Scientist: A lone tryptophan sits among helical leucines at this site on our target, peptidyl-tRNA hydrolase from Rhizobium sp. MHM7A.

The target sequence is: MTRHPPSDIKMTIALIDSAALPQDLLDALDVIKRYIDPAVLSDGAIDGFKHRVPDPAVPEKKMWVLVRTDIKMPIEKGMPQAGHGVLVSWLRGLFQNPVVALGYLNEAQPKISVRIKKESDLHKAYRLCQEANLPSVIIKDAARTWFPEPTYTVVCVGPCLRSDLPKFVKDLQLLVTEKPKAAEAEADEKGGN

The starting minibinder is: MKMTKQETVLVKMFLSIAFLRAFKESIDNGPDEEIYEELVEDAKKFFEDNGYGEAFDAAMKEK

In silico complex, binder last:
């Protein structure tokens, strides 16, 4: 594999044997270039998303990350779990409605973290999202280093409108970590432990 | 943003290959492998239903 593959759609073609694909499938690259901001496909140009502001009269598509808070999941476990959920849910959205999925990539890609207080509610949220025909996924951790057994940790849903969410999901509270008041006290305690 | 029906099919096919290959390279546990296999099966059925089954097999082959 090359050390520095092309940073755009050409890289995708270079990774696929183009002689094996019908020409109309290869022509999809021209279609993609009309609908995806090149900055999304290029290294390093993260702020490029922001100057492609959509019609303000069109409601913004978002993704929701439902995180279990009843388990002691450290941030270094939770972040990869959420990342996998977002990727899979987005890909399922691509199959359902590529206009919505591509539009999401071209915008701020907002992601809303909400909390789930018990495992049964996580499964309920996932079931309701599936019944609503929303792109969604439930993530299970394999219990390698942090959990003693396989554990469901996250549900992702979207991209979609907030108004499309089942009421149960729409009403979930934001995942918020309060700033510890003991930050100064911990500095003192560290010296005494 | 407006796409024709044919453009929609082509975009689904092409981007699904790219993201499935990227996702496969990031897999490091059994539950994620199960999700990957489900996504591959769904994509393969979509390609086959549209007459691109051989193209899917060729595109998913690794060196």
């Amino acid at each position: 594999m090359t050390r520095h593959p092309p940073s755009d759609i050409k890289m995708t073609i270079a990774l696929i044997d183009s002689a094996a694909l019908p020409q109309d499938l290869l022509d999809a690259l021209d279609v993609i270039k009309r609908y995806i901001d090149p900055a999304v496909l290029s290294d390093g140009a993260i702020d490029g998303f922001k100057h492609r502001v959509p019609d303000p009269a069109v409601p913004e598509k978002k993704m929701w990350v439902l995180v279990r808070t009843d388990i002691k999941m450290p941030i270094e476990k939770g972040m990869p779990q959420a990342g996998h959920g977002v990727l899979v849910s987005w890909l399922r959205g691509l199959f359902q409605n590529p206009v919505v999925a591509l539009g999401y990539l071209n915008e701020a890609q907002p992601k809303i973290s909400v909390r789930i207080k018990k495992e049964s509610d996580l499964h309920k949220a996932y079931r309701l999202c599936q019944e609503a025909n929303l792109p969604s996924v439930i993530i299970k951790d394999a219990a390698r280093t942090w959990f003693p057994e396989p554990t469901y940790t996250v549900v992702c849903v979207g991209p979609c409108l907030r108004s499309d969410l089942p009421k149960f999901v729409k009403d979930l509270q934001l995942l918020v970590t309060e700033k510890p008041k003991a930050a100064e006290a911990e500095a003192d305690e560290k010296g005494g432990n | 943003m407006k796409m024709t029906k044919q453009e929609t099919v082509l975009v689904k096919m092409f981007l699904s290959i790219a993201f499935l290959r990227a996702f496969k390279e990031s897999i490091d546990n059994g539950p994620d492998e199960e999700i990957y296999e489900e996504l591959v099966e769904d994509a393969k059925k979509f390609f086959e239903d549209n007459g691109y089954g051989e193209a899917f097999d060729a595109a998913m082959k690794e060196k």

Colleague: Every structure and outcome here comes from computation, with nothing measured in an assay. The residues replaced are the binder's, and the partners they touch are the target's.

Scientist: The start is our working design, and it has no reliable pose to read contacts from. How would p.Leu39Phe, in helix 2, change the interaction?

Colleague: It is predicted to weaken it. The pose stays uncertain, so contacts offer no explanation.

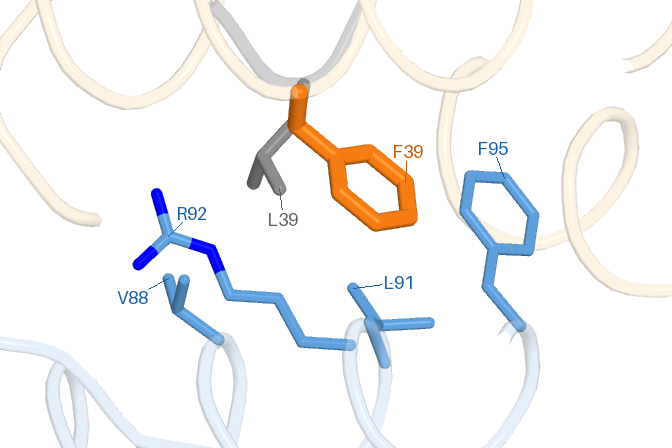
The p.Leu39Phe site near Val88, Leu91 and Phe95, with the old side chain gray, the new one orange and target residues blue. These views use one predicted model apiece and draw its polar contacts as dashes; the text counts only contacts that most of the models share.

Scientist: Does pairing p.Met3Ile, in the opening loop, with p.Ile35Phe, in helix 2, make a stronger binder or a weaker one?

Colleague: A weaker one, by prediction, again without a dependable pose.

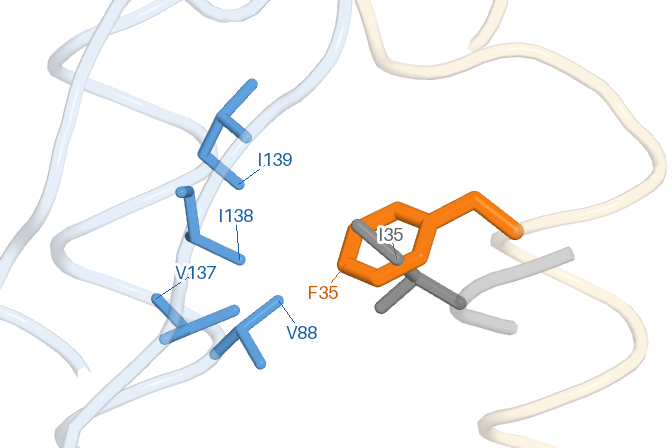
The p.Ile35Phe site near Val88, Val137 and Ile139.

Scientist: Is p.Met3Phe alone going to bind worse?

Colleague: Yes, it is expected to, and its placement remains unresolved.

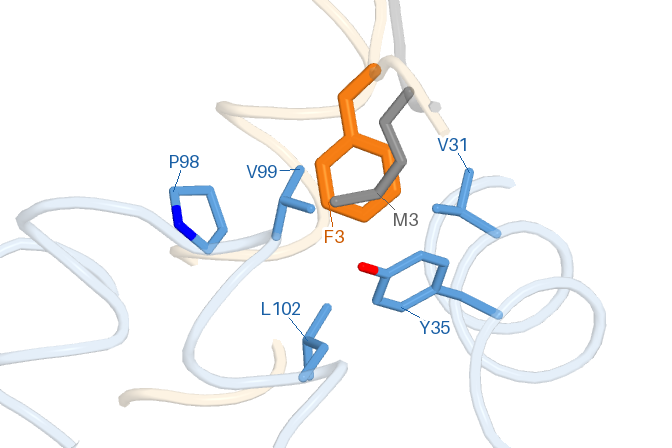
The p.Met3Phe site near Tyr35, Val99 and Leu102.

Scientist: Would p.Leu10Met with p.Phe23Ile, both in helix 1, tighten or loosen the grip?

Colleague: Tighten it, in the model, and a credible pose appears. Met10 lies against Asp27, Ala28 and Val31, and Ile23 against Leu87 and Val88. A flexible methionine or a smaller hydrophobe may help seat the helix, though neither is tested alone. This becomes the working design.

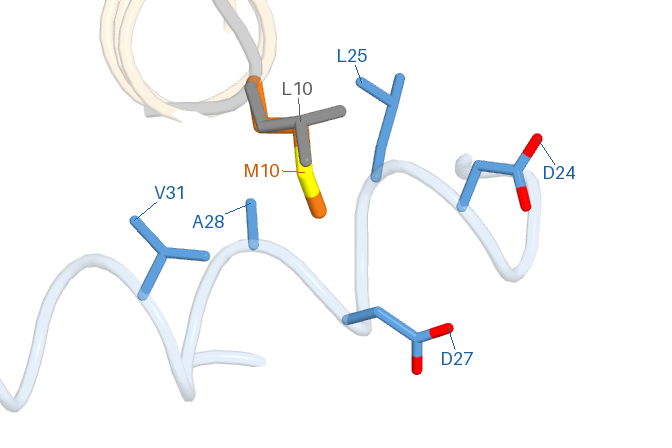
The p.Leu10Met site near Asp27, Ala28 and Val31.

Scientist: In helix 1, Ile17 grazes Ile16, Phe19 covers Leu87, Trp90 and Leu91, and Asn29 hydrogen-bonds to Lys77. Would p.Ile17Met, p.Phe19Leu and p.Asn29Glu together be preferred?

Colleague: No, the working design is predicted to bind better. Met17 reaches Met11 and Leu15 on the target, but Leu19 loses Leu87, Glu29 has no lasting partner, and binder Ile23 leaves Val88. Those losses may outweigh the gain.

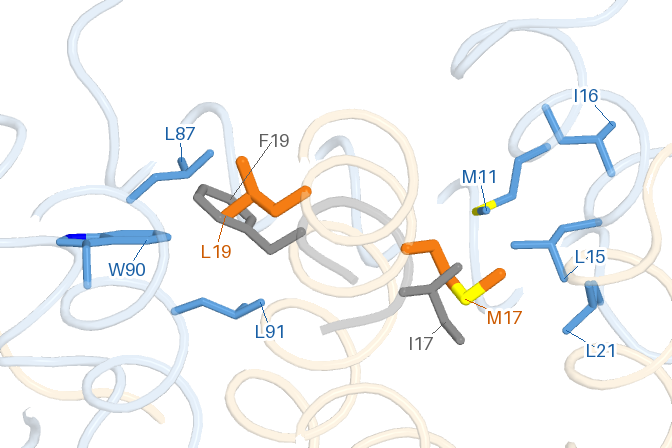
The p.Phe19Leu and p.Ile17Met sites near Met11, Leu15, Trp90 and Leu91.

Scientist: Helix 1's Glu7 touches Val31, forms a salt bridge with Arg34 and hydrogen-bonds to Tyr35. How does p.Glu7Arg compare in affinity, combined with p.Phe19Tyr beside Trp90?

Colleague: It falls far short in the prediction, with no trustworthy pose. Arginine could repel Arg34, and tyrosine could bury a hydroxyl among hydrophobes. Either might be responsible.

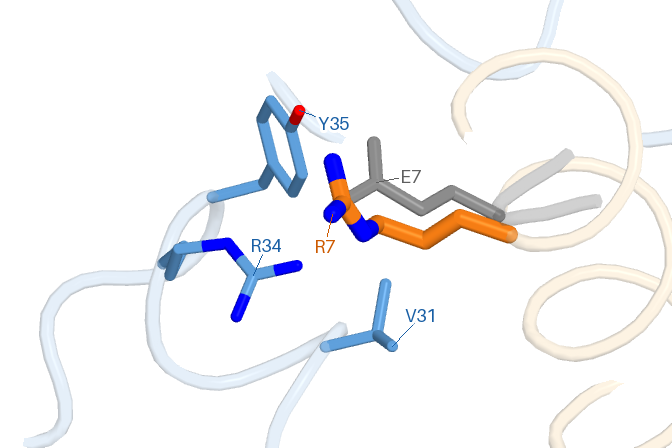
The p.Glu7Arg variant laid onto the earlier pose, near Val31, Arg34 and Tyr35.

Scientist: Met10 touches Asp27, Ala28 and Val31, while Phe14, one turn along, contacts Ile16, Leu21, Ala28, Leu29 and Ile32. What would p.Met10Val with p.Phe14Leu do?

Colleague: Likely little to predicted binding. Val10 keeps only Val31, and Leu14 keeps Ile16, Ala28 and Ile32. Binder Lys12 gains Leu94 and binder Leu15 gains Ile36, perhaps compensating. The working design stays.

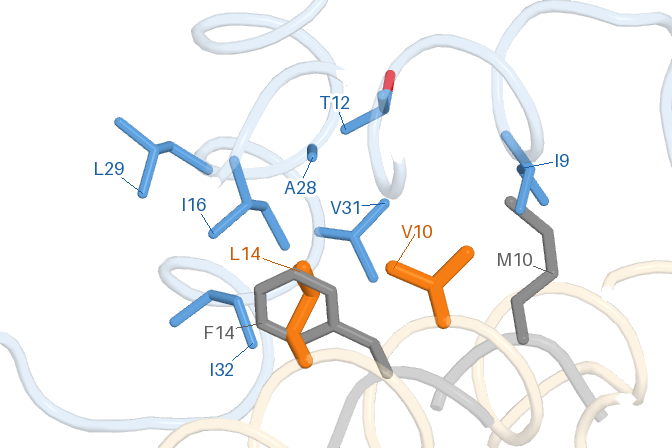
The p.Phe14Leu and p.Met10Val sites near Ile16, Ala28, Val31 and Ile32.

Scientist: Phe19 still rests on Leu87, Trp90 and Leu91. Is p.Phe19Ala stronger or weaker?

Colleague: Much stronger, as modelled, and we carry it forward. Ala19 touches only Leu91, but binder Leu15 now reaches Trp90. The ring probably crowded this spot, and a methyl group lets the helix settle. A residue with many contacts can still be a poor fit.

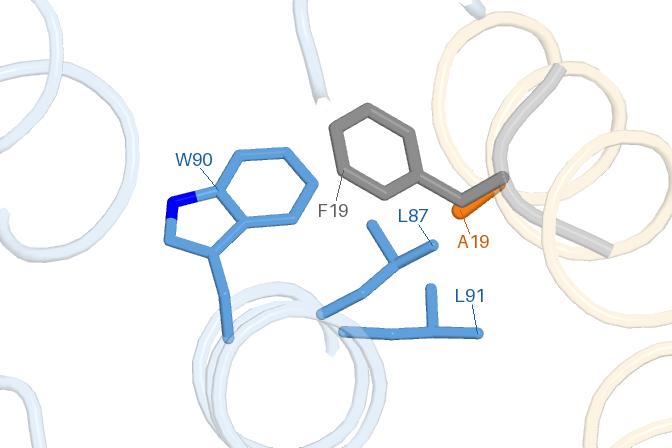
The p.Phe19Ala site near Leu87, Trp90 and Leu91.

Scientist: Ala19 touches Leu91. In helix 2, Ile35 meets Val88 and Val137, and Phe47 meets Leu25. Will p.Ala19Lys, p.Ile35Leu and p.Phe47Tyr together bind worse?

Colleague: Yes, far worse by prediction, with no reliable pose. A long, charged lysine in that tight hydrophobic spot is a plausible cause, but it isn't isolated.

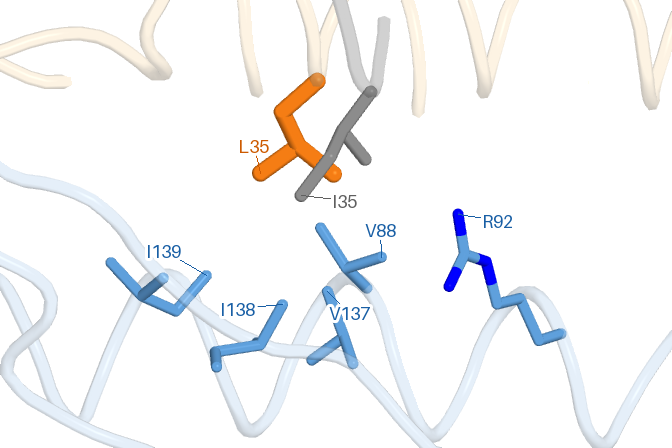
The p.Ile35Leu site near Val88, Val137 and Ile139.

Scientist: Met3 lies on Tyr35, Val99 and Leu102, and helix 2's Glu38 pairs with Arg92. Would p.Met3Ile with p.Glu38Lys tighten the grip?

Colleague: They are expected to loosen it. Ile3 keeps only Tyr35, and Lys38 has no stable partner. Shorter reach and the lost salt bridge probably outweigh binder Asp32's new contact with Lys140.

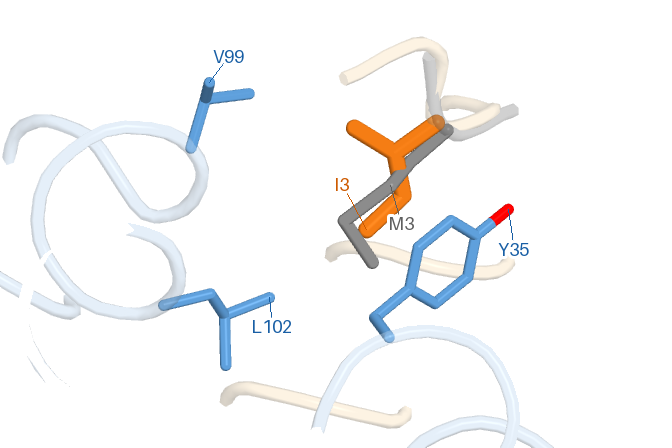
The p.Met3Ile site near Tyr35, Val99 and Leu102.

Scientist: Met1 shares that Tyr35, Val99 and Leu102 patch, and Ile17 now brushes Leu25. Would p.Met1Arg with p.Ile17Val be preferred?

Colleague: No, the prediction favors the working design. Arg1 sits near the like charge of Arg34, Val17 makes no consistent contact, and binder Glu7 loses its hydrogen bond to Tyr35. Repulsion and lost packing may both matter, despite a new salt bridge from binder Glu34 to Lys140.

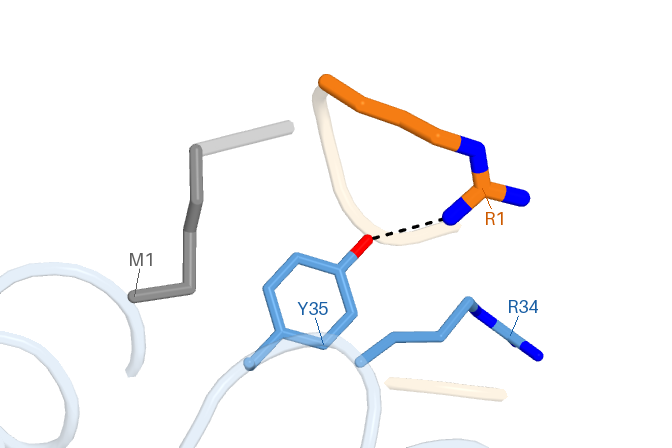
The p.Met1Arg site near Arg34 and Tyr35, with the old binder laid onto the new pose.

Scientist: Asn29 now has no lasting contact, nor does Glu62 in the tail, while Pro31, in a loop, touches His84. How do p.Asn29Asp, p.Pro31Ala and p.Glu62Leu compare?

Colleague: Together they far outperform the working design in predicted affinity, and take its place. Asp29 just reaches Lys77, Ala31 keeps His84, and Leu62 settles on Ala20 and Leu21. Binder Ala19 also gains Trp90. The new hydrophobic contact at the tail is an attractive explanation, but the three share the credit.

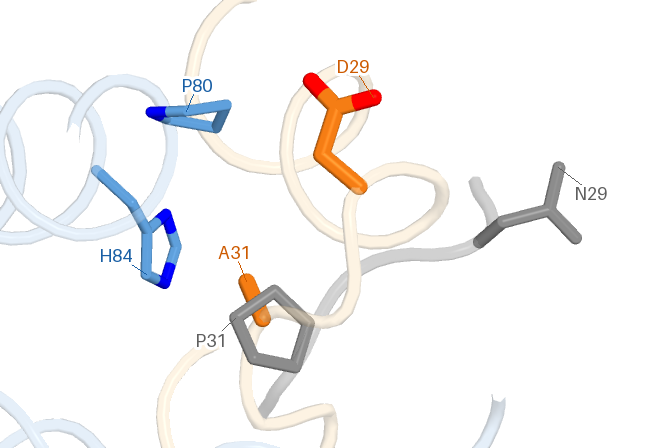
The p.Asn29Asp and p.Pro31Ala sites near Pro80 and His84, with the old binder laid onto the new pose.

Scientist: Leu15, in the middle of helix 1, contacts Ile32, Trp90 and Leu94. How would p.Leu15Phe change things?

Colleague: It would weaken predicted binding. Phe15 adds Leu102, but binder Ser16, Ala19 and Leu20 lose Phe95, Trp90 and Leu91, respectively. The ring seems to prop its neighbours away from the surface.

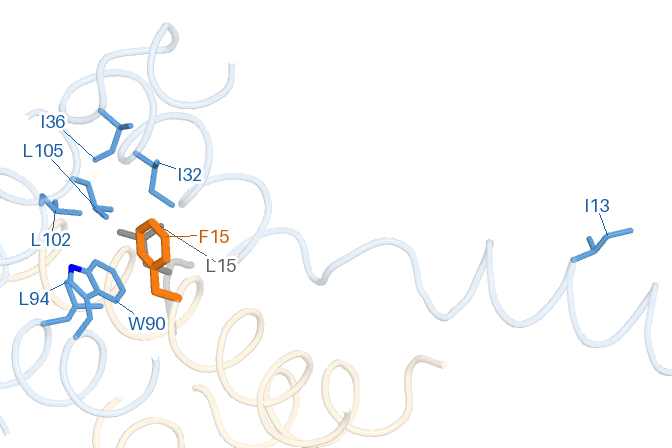
The p.Leu15Phe site near Ile32, Trp90, Leu94 and Leu102.

Scientist: Val11 in helix 1 touches Leu102, and Ala55 in helix 3 touches Pro22. Is p.Val11Ile with p.Ala55Thr stronger or weaker?

Colleague: Neither; modelled binding is about equal. Ile11 adds Val31, Ile32 and Tyr35, while Thr55 adds Leu25 and a hydrogen bond to Asp24. However, binder Met1 loses Leu102 and binder Phe47 loses Leu25, so the gains may simply displace existing contacts. We keep the working design.

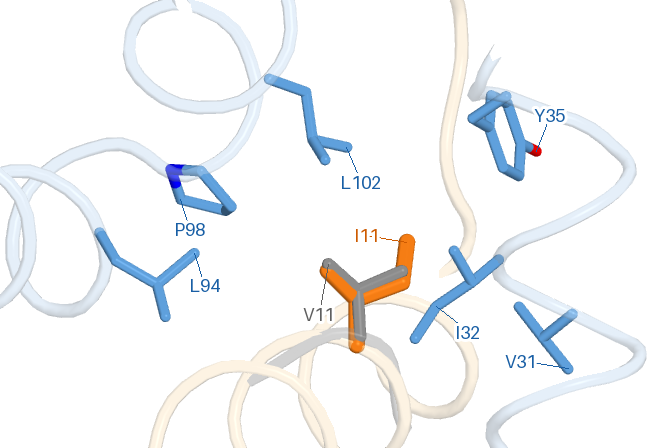
The p.Val11Ile site near Val31, Ile32, Tyr35 and Leu102.

Scientist: With Leu15 on Ile32, Trp90 and Leu94, and Ala22 of the same helix on Leu87, will p.Leu15Phe plus p.Ala22Gln bind worse?

Colleague: Yes, according to the prediction. Phe15 keeps those partners, Gln22 only skims Leu87, and binder Ala19 again loses Trp90. That fits crowding by the ring, leaving glutamine's part unclear.

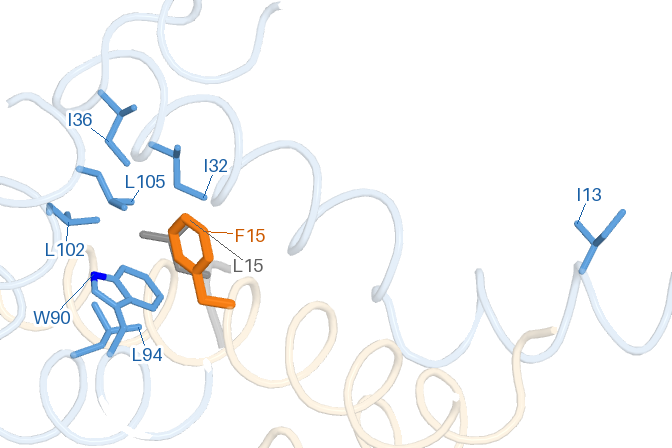
The p.Leu15Phe site near Ile32, Trp90 and Leu94.

Scientist: Glu7 holds Val31, Arg34 and Tyr35, helix 1's Leu20 touches Leu91, and Phe47 touches Leu25. Would p.Glu7Ser, p.Leu20Gln and p.Phe47Tyr tighten or loosen the grip?

Colleague: Loosen it greatly, in the model, leaving no credible pose. Serine cannot form the salt bridge, and the other two add polarity against leucines. Any of these could contribute.

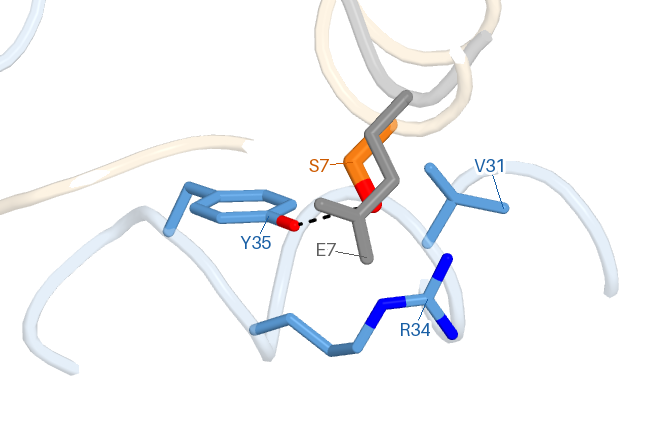
The p.Glu7Ser site near Val31, Arg34 and Tyr35.

Scientist: Phe14 now contacts Ile13, Leu21, Leu25, Leu29 and Ile32. Leu20 touches Leu91, and Ile23 spans Leu87, Val88 and Leu91. Would p.Phe14Leu, p.Leu20Ile and p.Ile23Leu be preferred?

Colleague: No, the working design should bind better, by prediction. Leu14 reaches just Ala28, Leu29 and Ile32, while Ile20 and Leu23 make only glancing contacts. New salt bridges to Lys140 and Arg144 apparently don't make up for looser packing. Since p.Phe14Leu appeared in a neutral trial earlier, I wouldn't blame it alone.

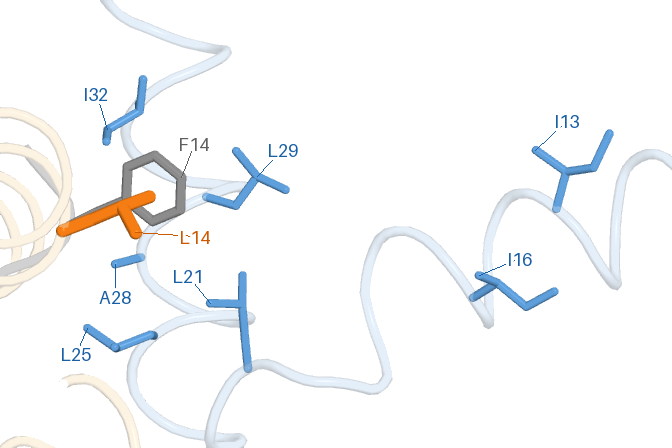
The p.Phe14Leu site near Ile13, Leu21, Leu29 and Ile32.

Scientist: Along helix 1, Val11 touches Leu102, and Ala18 touches Thr12. Lys12 lies on Phe95 and Pro98, hydrogen-bonding to the Phe95 backbone. How do p.Val11Leu, p.Lys12Tyr and p.Ala18Asn compare?

Colleague: Their predicted affinity falls far short, and the pose shifts. Leu11 moves to Phe49, Tyr12 lies on Leu94, Pro98 and Leu102 without that hydrogen bond, and Asn18 finds no stable partner. Binder Met1 also leaves Val99 and Leu102. The added bulk may push the helix out of position.

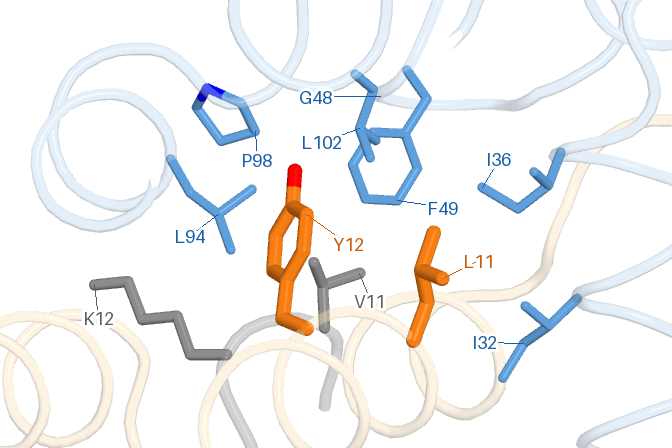
The p.Lys12Tyr and p.Val11Leu sites near Phe49, Leu94, Pro98 and Leu102.

Scientist: Which design is best overall?

Colleague: The one carrying p.Leu10Met, p.Phe19Ala, p.Phe23Ile, p.Asn29Asp, p.Pro31Ala and p.Glu62Leu. It is predicted to bind far better than the start, with a confident interface.

Its sequence is: MKMTKQETVMVKMFLSIAALRAIKESIDDGADEEIYEELVEDAKKFFEDNGYGEAFDAAMKLK

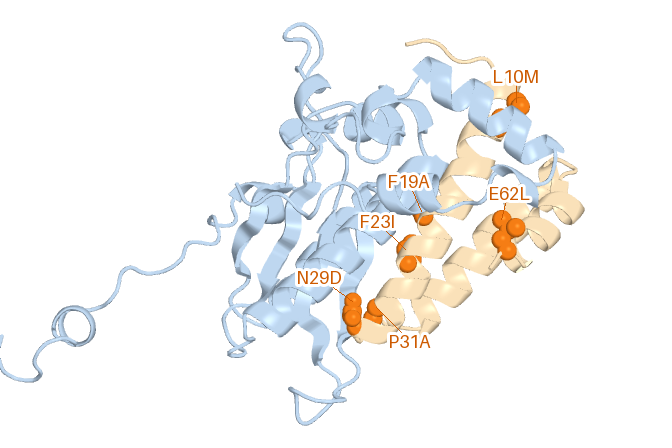
The final complex, with the target pale blue, the binder pale orange and side chains that differ from the start as orange spheres.

Scientist: So what does this target want from a binder?

Colleague: The predictions favor a closely fitted hydrophobic face on helix 1. That means alanine at 19 against Trp90 and Leu91, leucine at 15, and Met10, Phe14, Leu20 and Ile23 filling the surrounding surface. At the binder's ends, Met1 and Met3 cover Tyr35, Val99 and Leu102, and Leu62 covers Ala20 and Leu21. The favored polar anchors are Glu7 for Arg34 and Tyr35, Glu38 for Arg92, and Lys12 for the Phe95 backbone.

The clearest thing to avoid is phenylalanine at 15 or 19, each isolated by a single replacement. Combined trials also argue, less firmly, against positive charges facing the target's arginines and polar groups on its leucines.